# Designing a minibinder for a DUF2442 protein

How can a small protein fit a surface that is strongly charged in one place and nearly bare of side chains in another? On this bacterial DUF2442 domain-containing protein, the acidic stretch D70–E71–D72 lies near R43, a loop offers only G59 and A60 beside Y62, and a helix presents both E76 and R80.

Target sequence: MTSLAHSETADARVKSVSIDHERLVVELRDGRAIAAPIVWYPRLSKATPEQRANWEISGAGYGIHWPDVDEDLSTEGLLRGAPAPGWNR

Starting binder, 74 residues: MREIIVRNIHSGKEYRALYDEKEKYVYLIDQGIRVFVRKDRVVFPDGKRYKYSLRGNVLYIEAEDEDPFKYAPQ

Structure prediction before any mutation:
């Protein structure tokens, strides 16, 4: 039996990023969306709105880089629900 | 991309990887994860950062944790 893998195959490359002072939302090319609280990422939560807005897609689509605060998030890490090392709950 | 070995100098463990110099990441073939390469560190999917050096076909990481691949495989 053949599945319809081409349209249902996971593709965890970034399609879009939305970020404000409370939440990061990352849309993947396969239609999944991941939301995470900004407090999980101290470098982003301490950043100005302009610094948070200054992001770029990296790692061939699998990463998001914020040059102003030297932060890198990976879609693989976002999917696993991994907060930044040292985040104090 | 070129094939390299990633070696943790603390554990001595080695992993097969593909290094994309243009896109600045290594793909750990058997683990199925991407590690980003920056100026003076590598960044793992859980956000942990390690110093590294690249010598020939081996990327040495200084991972003090037991083994970052042990905590991060998908």
């Amino acid at each position: 039996m053949t599945s319809l893998a081409h349209s249902e195959t996971a593709d965890a490359r970034v399609k879009s990023v939305s970020i404000d002072h409370e939440r990061l939302v990352v849309e993947l090319r396969d239609g999944r969306a991941i939301a995470a609280p900004i407090v999980w990422y101290p470098r982003l939560s301490k950043a100005t709105p302009e610094q948070r807005a200054n992001w770029e897609i990296s790692g061939a689509g699998y990463g998001i880089h914020w040059p102003d605060v030297d932060e890198d998030l990976s879609t693989e890490g976002l999917l696993r629900g991994a907060p930044a090392p040292g985040w104090n709950r | 991309m070129r094939e390299i070995i990633v070696r943790n100098i603390h554990s001595g463990k080695e992993y097969r990887a593909l290094y994309d110099e243009k896109e600045k990441y290594v793909y750990l073939i058997d683990q199925g994860i991407r590690v980003f390469v920056r100026k003076d560190r590598v960044v793992f999917p859980d956000g942990k950062r390690y110093k590294y050096s690249l010598r020939g076909n081996v990327l040495y990481i200084e991972a003090e944790d037991e083994d970052p691949f042990k905590y991060a495989p998908q």

All structures and effects on binding here are computed, not measured in a laboratory. Each variant is built on, and compared with, the best design so far, called the baseline. Changes always refer to binder residues.

## The acidic stretch and its flanks

Together, the loop changes E23D and P45L are expected to weaken the complex. The shorter acid still rests on target A60, while leucine trades proline's contact with target E76 for G77 and R80. Binder F36 also loses target Y62. Either change could be responsible, and neither is kept.

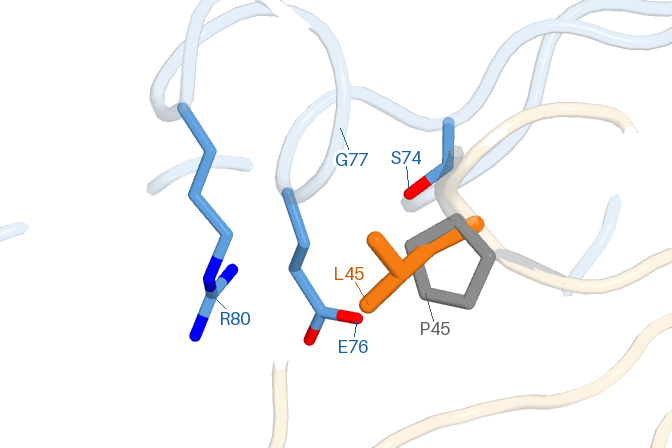
P45L beside target S74, E76, G77 and R80, with the old side chain gray, the new one orange and the target blue. Here and below, any dashes link polar atoms that lie close in one sampled model; the text counts only contacts that most of the models share.

Predicted engagement falls sharply with Y25W and V43Y, both on strands. Originally, Y25 lies against target G59 and A60, and V43 against target D72. The variant has no reliable placement on the target, so crowding by the larger side chains is only a guess.

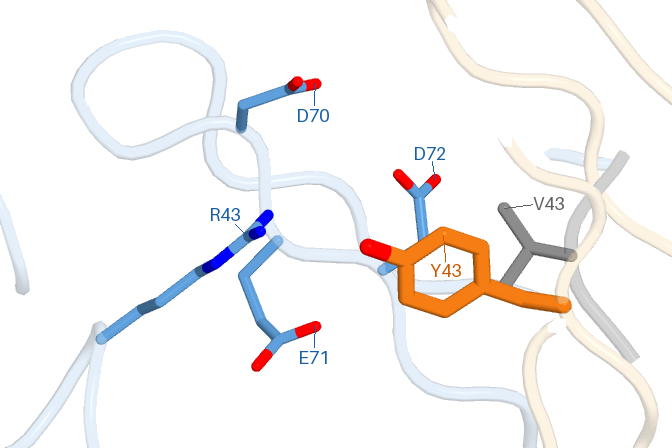
V43Y with target R43, D70, E71 and D72.

The variant with D46N and R49Y is predicted to bind much less strongly. Loop position 46 only grazes the target either way. On its strand, R49 forms salt bridges with target D70, E71 and D72 and a hydrogen bond to the D70 backbone, whereas tyrosine rests against P85. Losing that network is the likelier cause, though the changes are not separated.

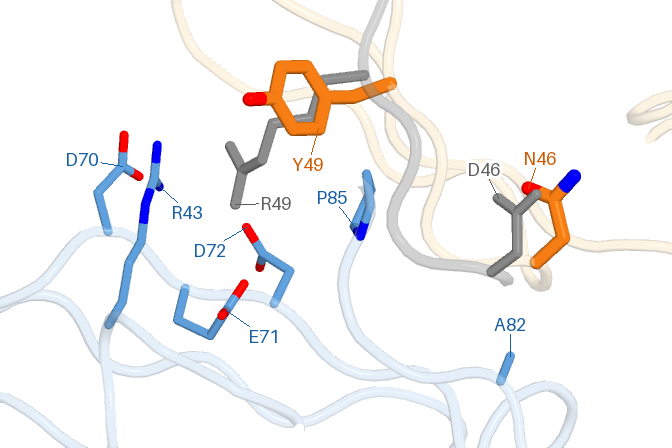
R49Y and D46N with target R43, D70, E71, D72, A82 and P85.

The strand changes R41K and G47T are expected to leave affinity about intact. Lysine gains a salt bridge to target D70 where arginine has no steady partner, and threonine meets target A84 where glycine brushes P85. Binder R49 loses target D72, however, perhaps offsetting these gains. The baseline stays.

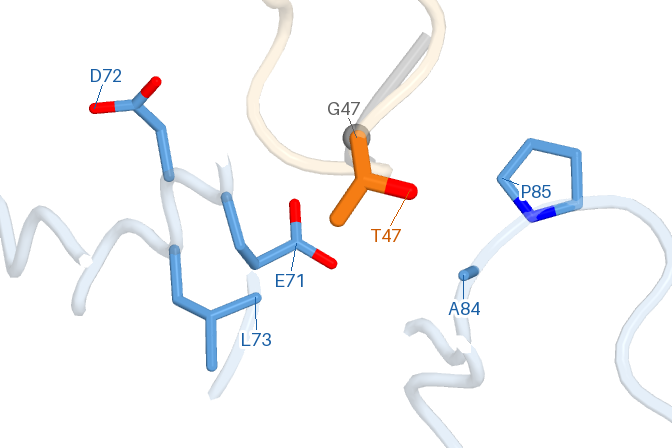
G47T with target E71, D72, L73, A84 and P85.

## Around target Y62, E76 and R80

With R34H and D40N in place, predicted binding is stronger. On its strand, histidine preserves arginine's packing against target Y62 and E76 and the backbone hydrogen bond to E76, but replaces the salt bridge with a hydrogen bond. A compact polar ring may settle here more easily than a long, flexible chain. Loop position 40 has no steady contact either way, but removing its charge could also matter. Both changes enter the baseline.

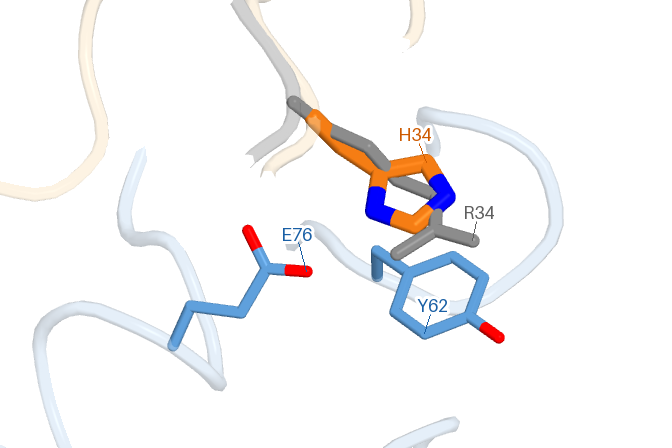
R34H with target Y62 and E76.

D46E is expected to leave the complex essentially unchanged. Aspartate skims target A82, P83 and P85, while the longer glutamate leans on A82 and forms a salt bridge with R80. Water may compete well for this ion pair, and the change is not kept.

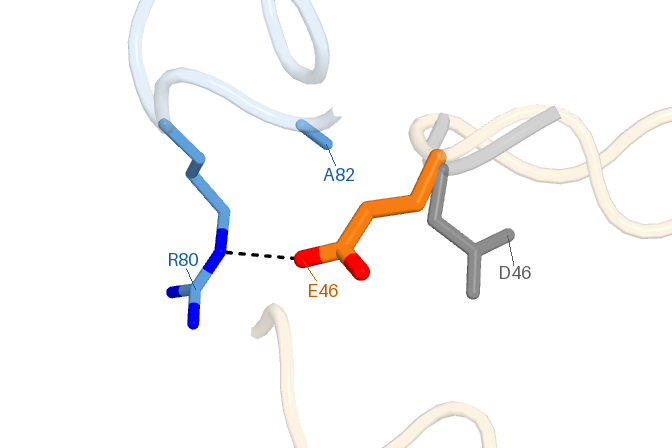
D46E with target R80 and A82.

Combining H34Y and F36R greatly reduces predicted engagement. In the baseline, H34 bonds to target E76, and its strand neighbour F36 covers target G59, Y62, G63 and S74. Glycines leave room for a flat ring to approach the backbone, a setting that may suit charged arginine poorly. With no dependable model of this complex, neither change can be singled out.

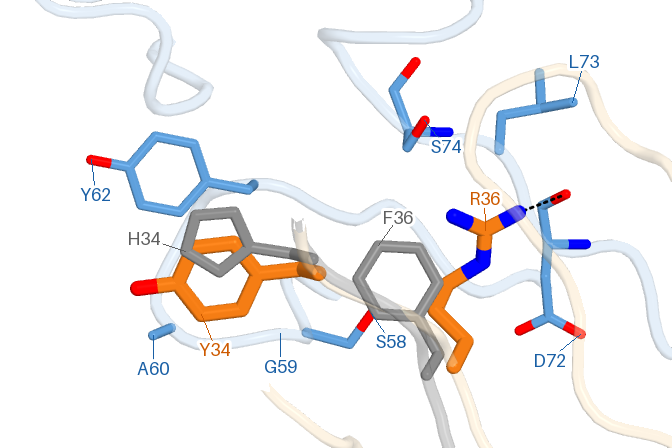
F36R and H34Y with target S58, G59, A60, Y62, D72, L73 and S74.

The P45H variant is predicted to bind about as strongly as the baseline. Histidine lies against target R80 instead of E76. Binder I33, R38 and V43 pick up contacts with target E76, H65 and D72, respectively, while binder R49 loses its salt bridge to D72. The rearrangement seems to balance out, and proline stays.

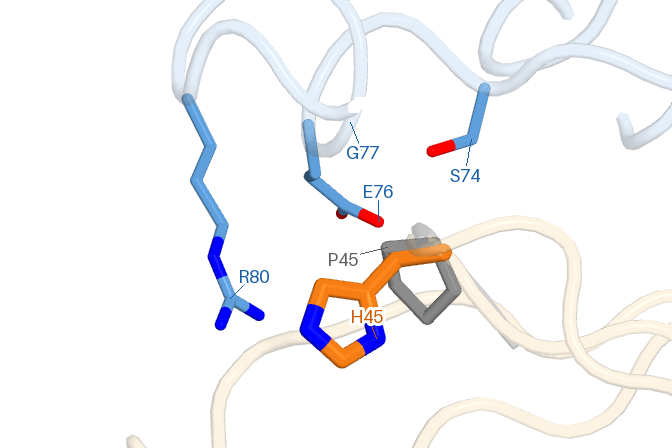
P45H with target S74, E76, G77 and R80.

## The target's G59–A60 loop and P85 edge

E23I is expected to lower affinity. Isoleucine sits against target A60, which glutamate only brushes in this baseline, and binder F36 and R38 gain contacts with target D72 and H65. Yet binder H34 loses its backbone hydrogen bond to target E76, suggesting that a closer local fit comes at a price elsewhere.

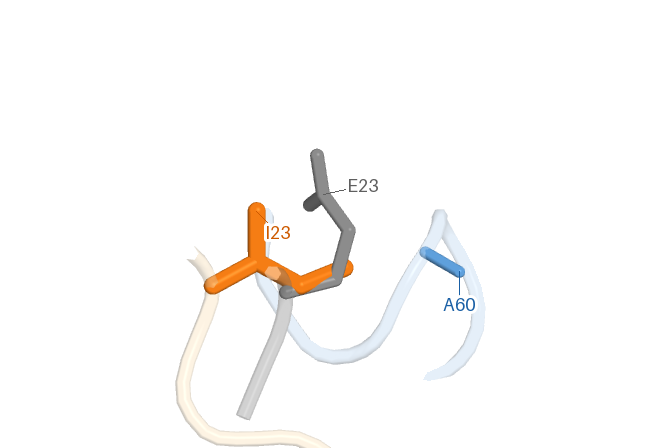
E23I beside target A60.

With Y25G, predicted binding is weaker. Tyrosine covers target G59 and A60, whereas glycine makes no steady contact. Glycine also tends to destabilize strands, so both packing and local structure may suffer.

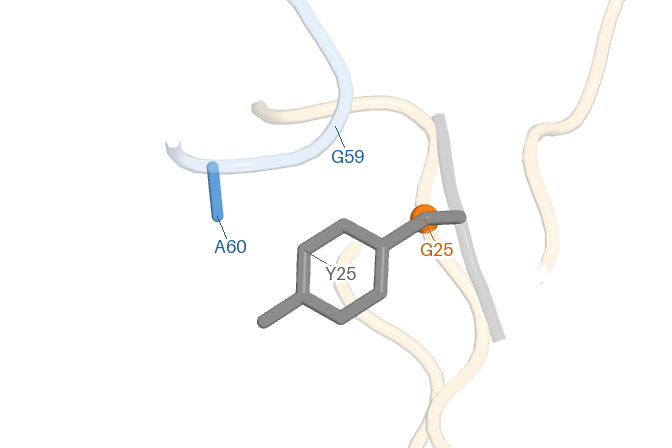
Y25G with target G59 and A60.

G47W and R49K together are expected to weaken the complex greatly. Where glycine just reaches target P85, tryptophan spreads across Y41, L73, G77, L78, A82 and P85. Lysine keeps the salt bridge to target E71 and stays near the like-charged R43, but loses D70 and D72. Arginine's broad guanidinium group may serve the acidic stretch better, or tryptophan may strain the fit. Extensive new contact does not rescue this pair.

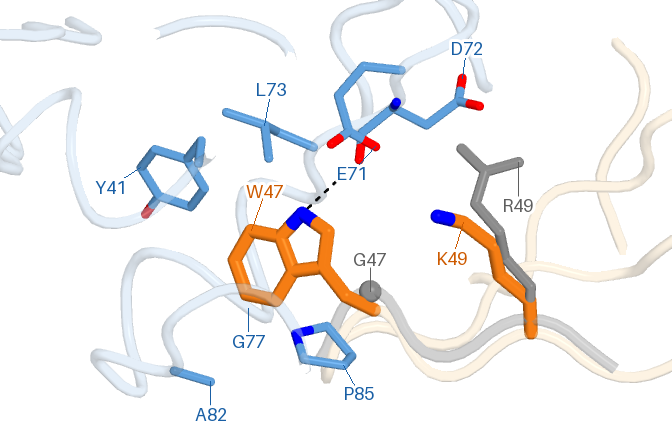
G47W and R49K with target Y41, E71, D72, L73, G77, A82 and P85.

Y25V improves predicted engagement. Valine gives up tyrosine's contact with target A60 but holds on to G59. Its short, branched side chain favors strands and plausibly supplies the packing that glycine lacks without tyrosine's bulk. V25 joins the baseline.

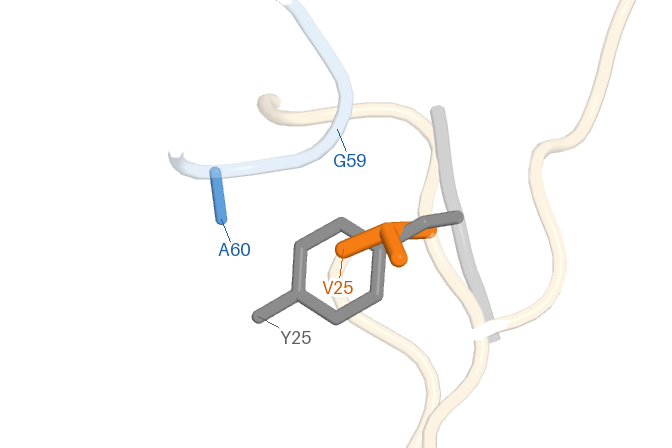
Y25V with target G59 and A60.

The variant with V25Y and R55E is predicted to bind less strongly. Tyrosine again spans target G59 and A60, while strand position 55 has no steady target contact with either charge. This agrees with the preference for valine just seen, although the charge reversal may contribute.

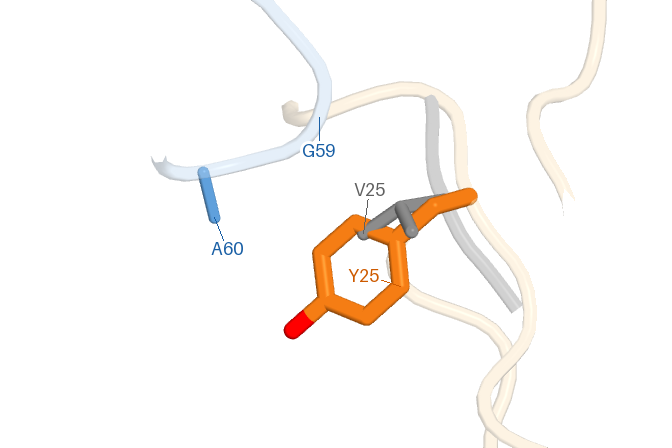
V25Y with target G59 and A60.

## Target S58 to E76 and the binder's loops

H34Y with R38P is expected to lower affinity sharply. Tyrosine retains the packing on target Y62 and E76 and the backbone hydrogen bond, but lacks histidine's additional bond to E76. Proline loses the loop arginine's hydrogen bond to target S58 and salt bridge to D72. Binder R49 also loses target E71. New packing by binder F36 on target S58, D72 and L73 apparently cannot make up for these losses.

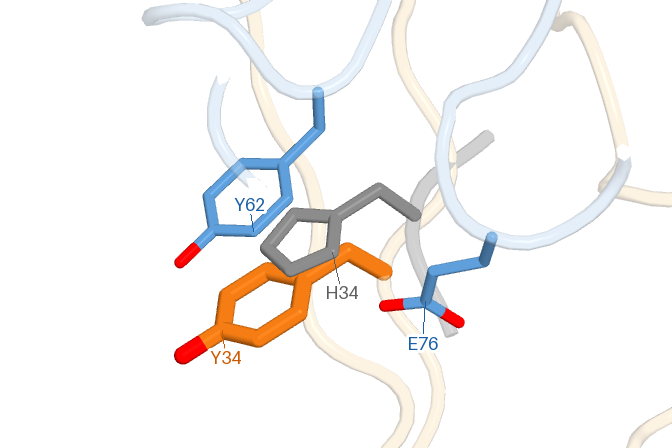
H34Y with target Y62 and E76.

With D30K, predicted binding is about the same. Neither side chain steadily touches the target from this loop, which may explain why reversing the charge matters so little. Aspartate stays.

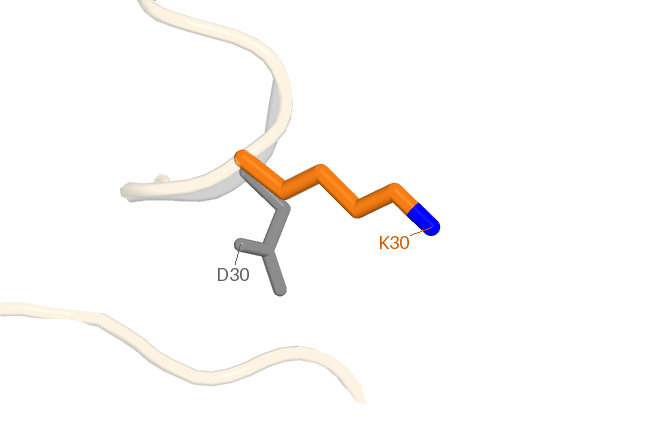
D30K, with no target residue near enough to draw.

R38M is expected to weaken the complex substantially. Methionine is long and flexible like arginine but uncharged, and it lies against target H65 instead of bonding to S58 and D72. Binder R41 gains salt bridges to target D70 and D72, and binder V25 reaches target A60, without recovering the loss. Made alone, this change isolates the value of R38 and suggests that where a positive charge sits matters.

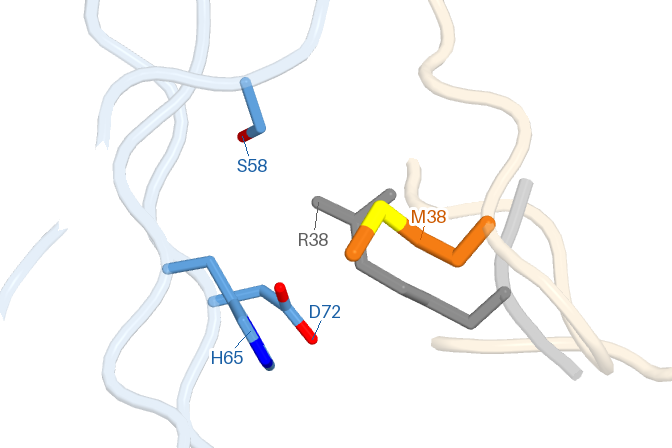
R38M with target S58, H65 and D72.

Predicted engagement is far lower with V25L and H34I. Leucine reaches target A60 as well as G59, while isoleucine keeps target Y62 but loses all of histidine's contacts with E76. The missing hydrogen bonds are a plausible cause, though extra bulk at 25 may also hurt.

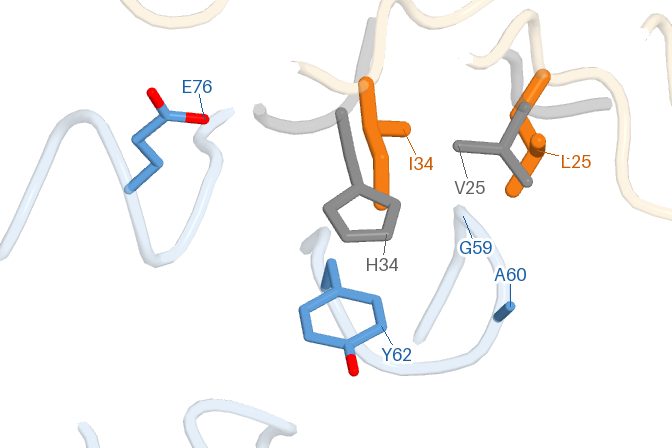
H34I and V25L with target G59, A60, Y62 and E76.

The E64N variant is predicted to bind about as strongly as the baseline. This loop position has no steady target contact before or after losing its charge, and the change is not adopted.

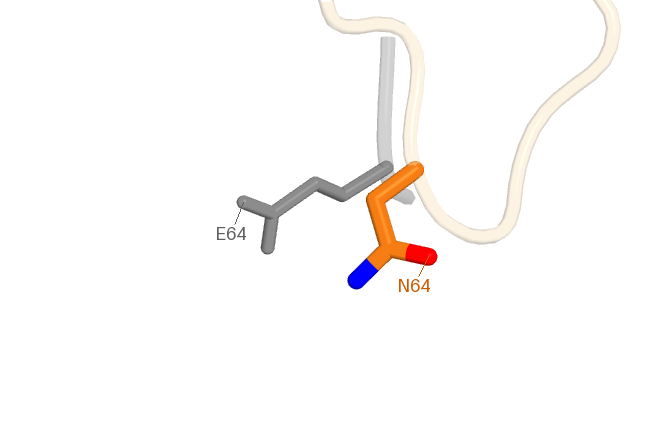
E64N, with no target residue close enough to show.

## The complete interface

The best design carries Y25V, R34H and D40N. It is predicted to bind far better than the starting binder, and its interface is modelled with confidence.

Final binder: MREIIVRNIHSGKEYRALYDEKEKVVYLIDQGIHVFVRKNRVVFPDGKRYKYSLRGNVLYIEAEDEDPFKYAPQ

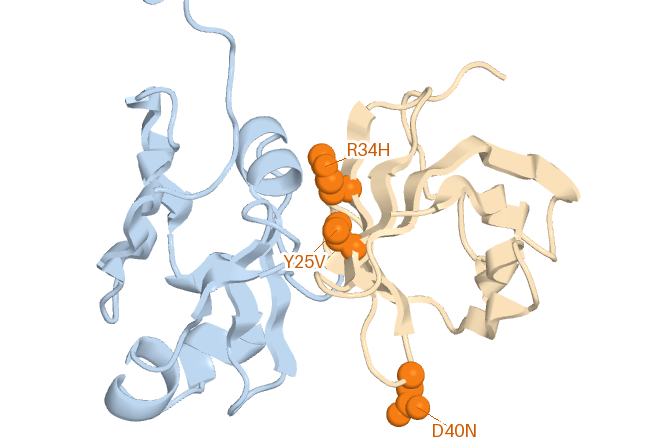
The whole final complex, with the target pale blue, the binder pale orange and side chains that differ from the start as orange spheres.

The predictions favor arginines facing the acidic stretch: binder R38 for target S58 and D72, and binder R49 for D70, E71 and D72, despite the nearby target R43. The evidence is firmest for R38, since R49 is only ever replaced alongside another change.

Beside these charges, the models favor a small, branched hydrophobic residue at binder position 25 against target G59. They also support histidine at 34, packing on target Y62 and hydrogen bonding to E76, and a flat nonpolar ring at 36 over target G59, Y62, G63 and S74, though neither position is tested alone. At the edges, binder E23, P45, K48 and Y71 rest on target A60, E76, P85 and R80, respectively.

The predictions argue against glycine or a large ring at 25, isoleucine at 23, and giving up the polar bonds at 34, 38 or 49 for more packing. Extra peripheral salt bridges and charge changes at 30 or 64 bring no clear predicted gain.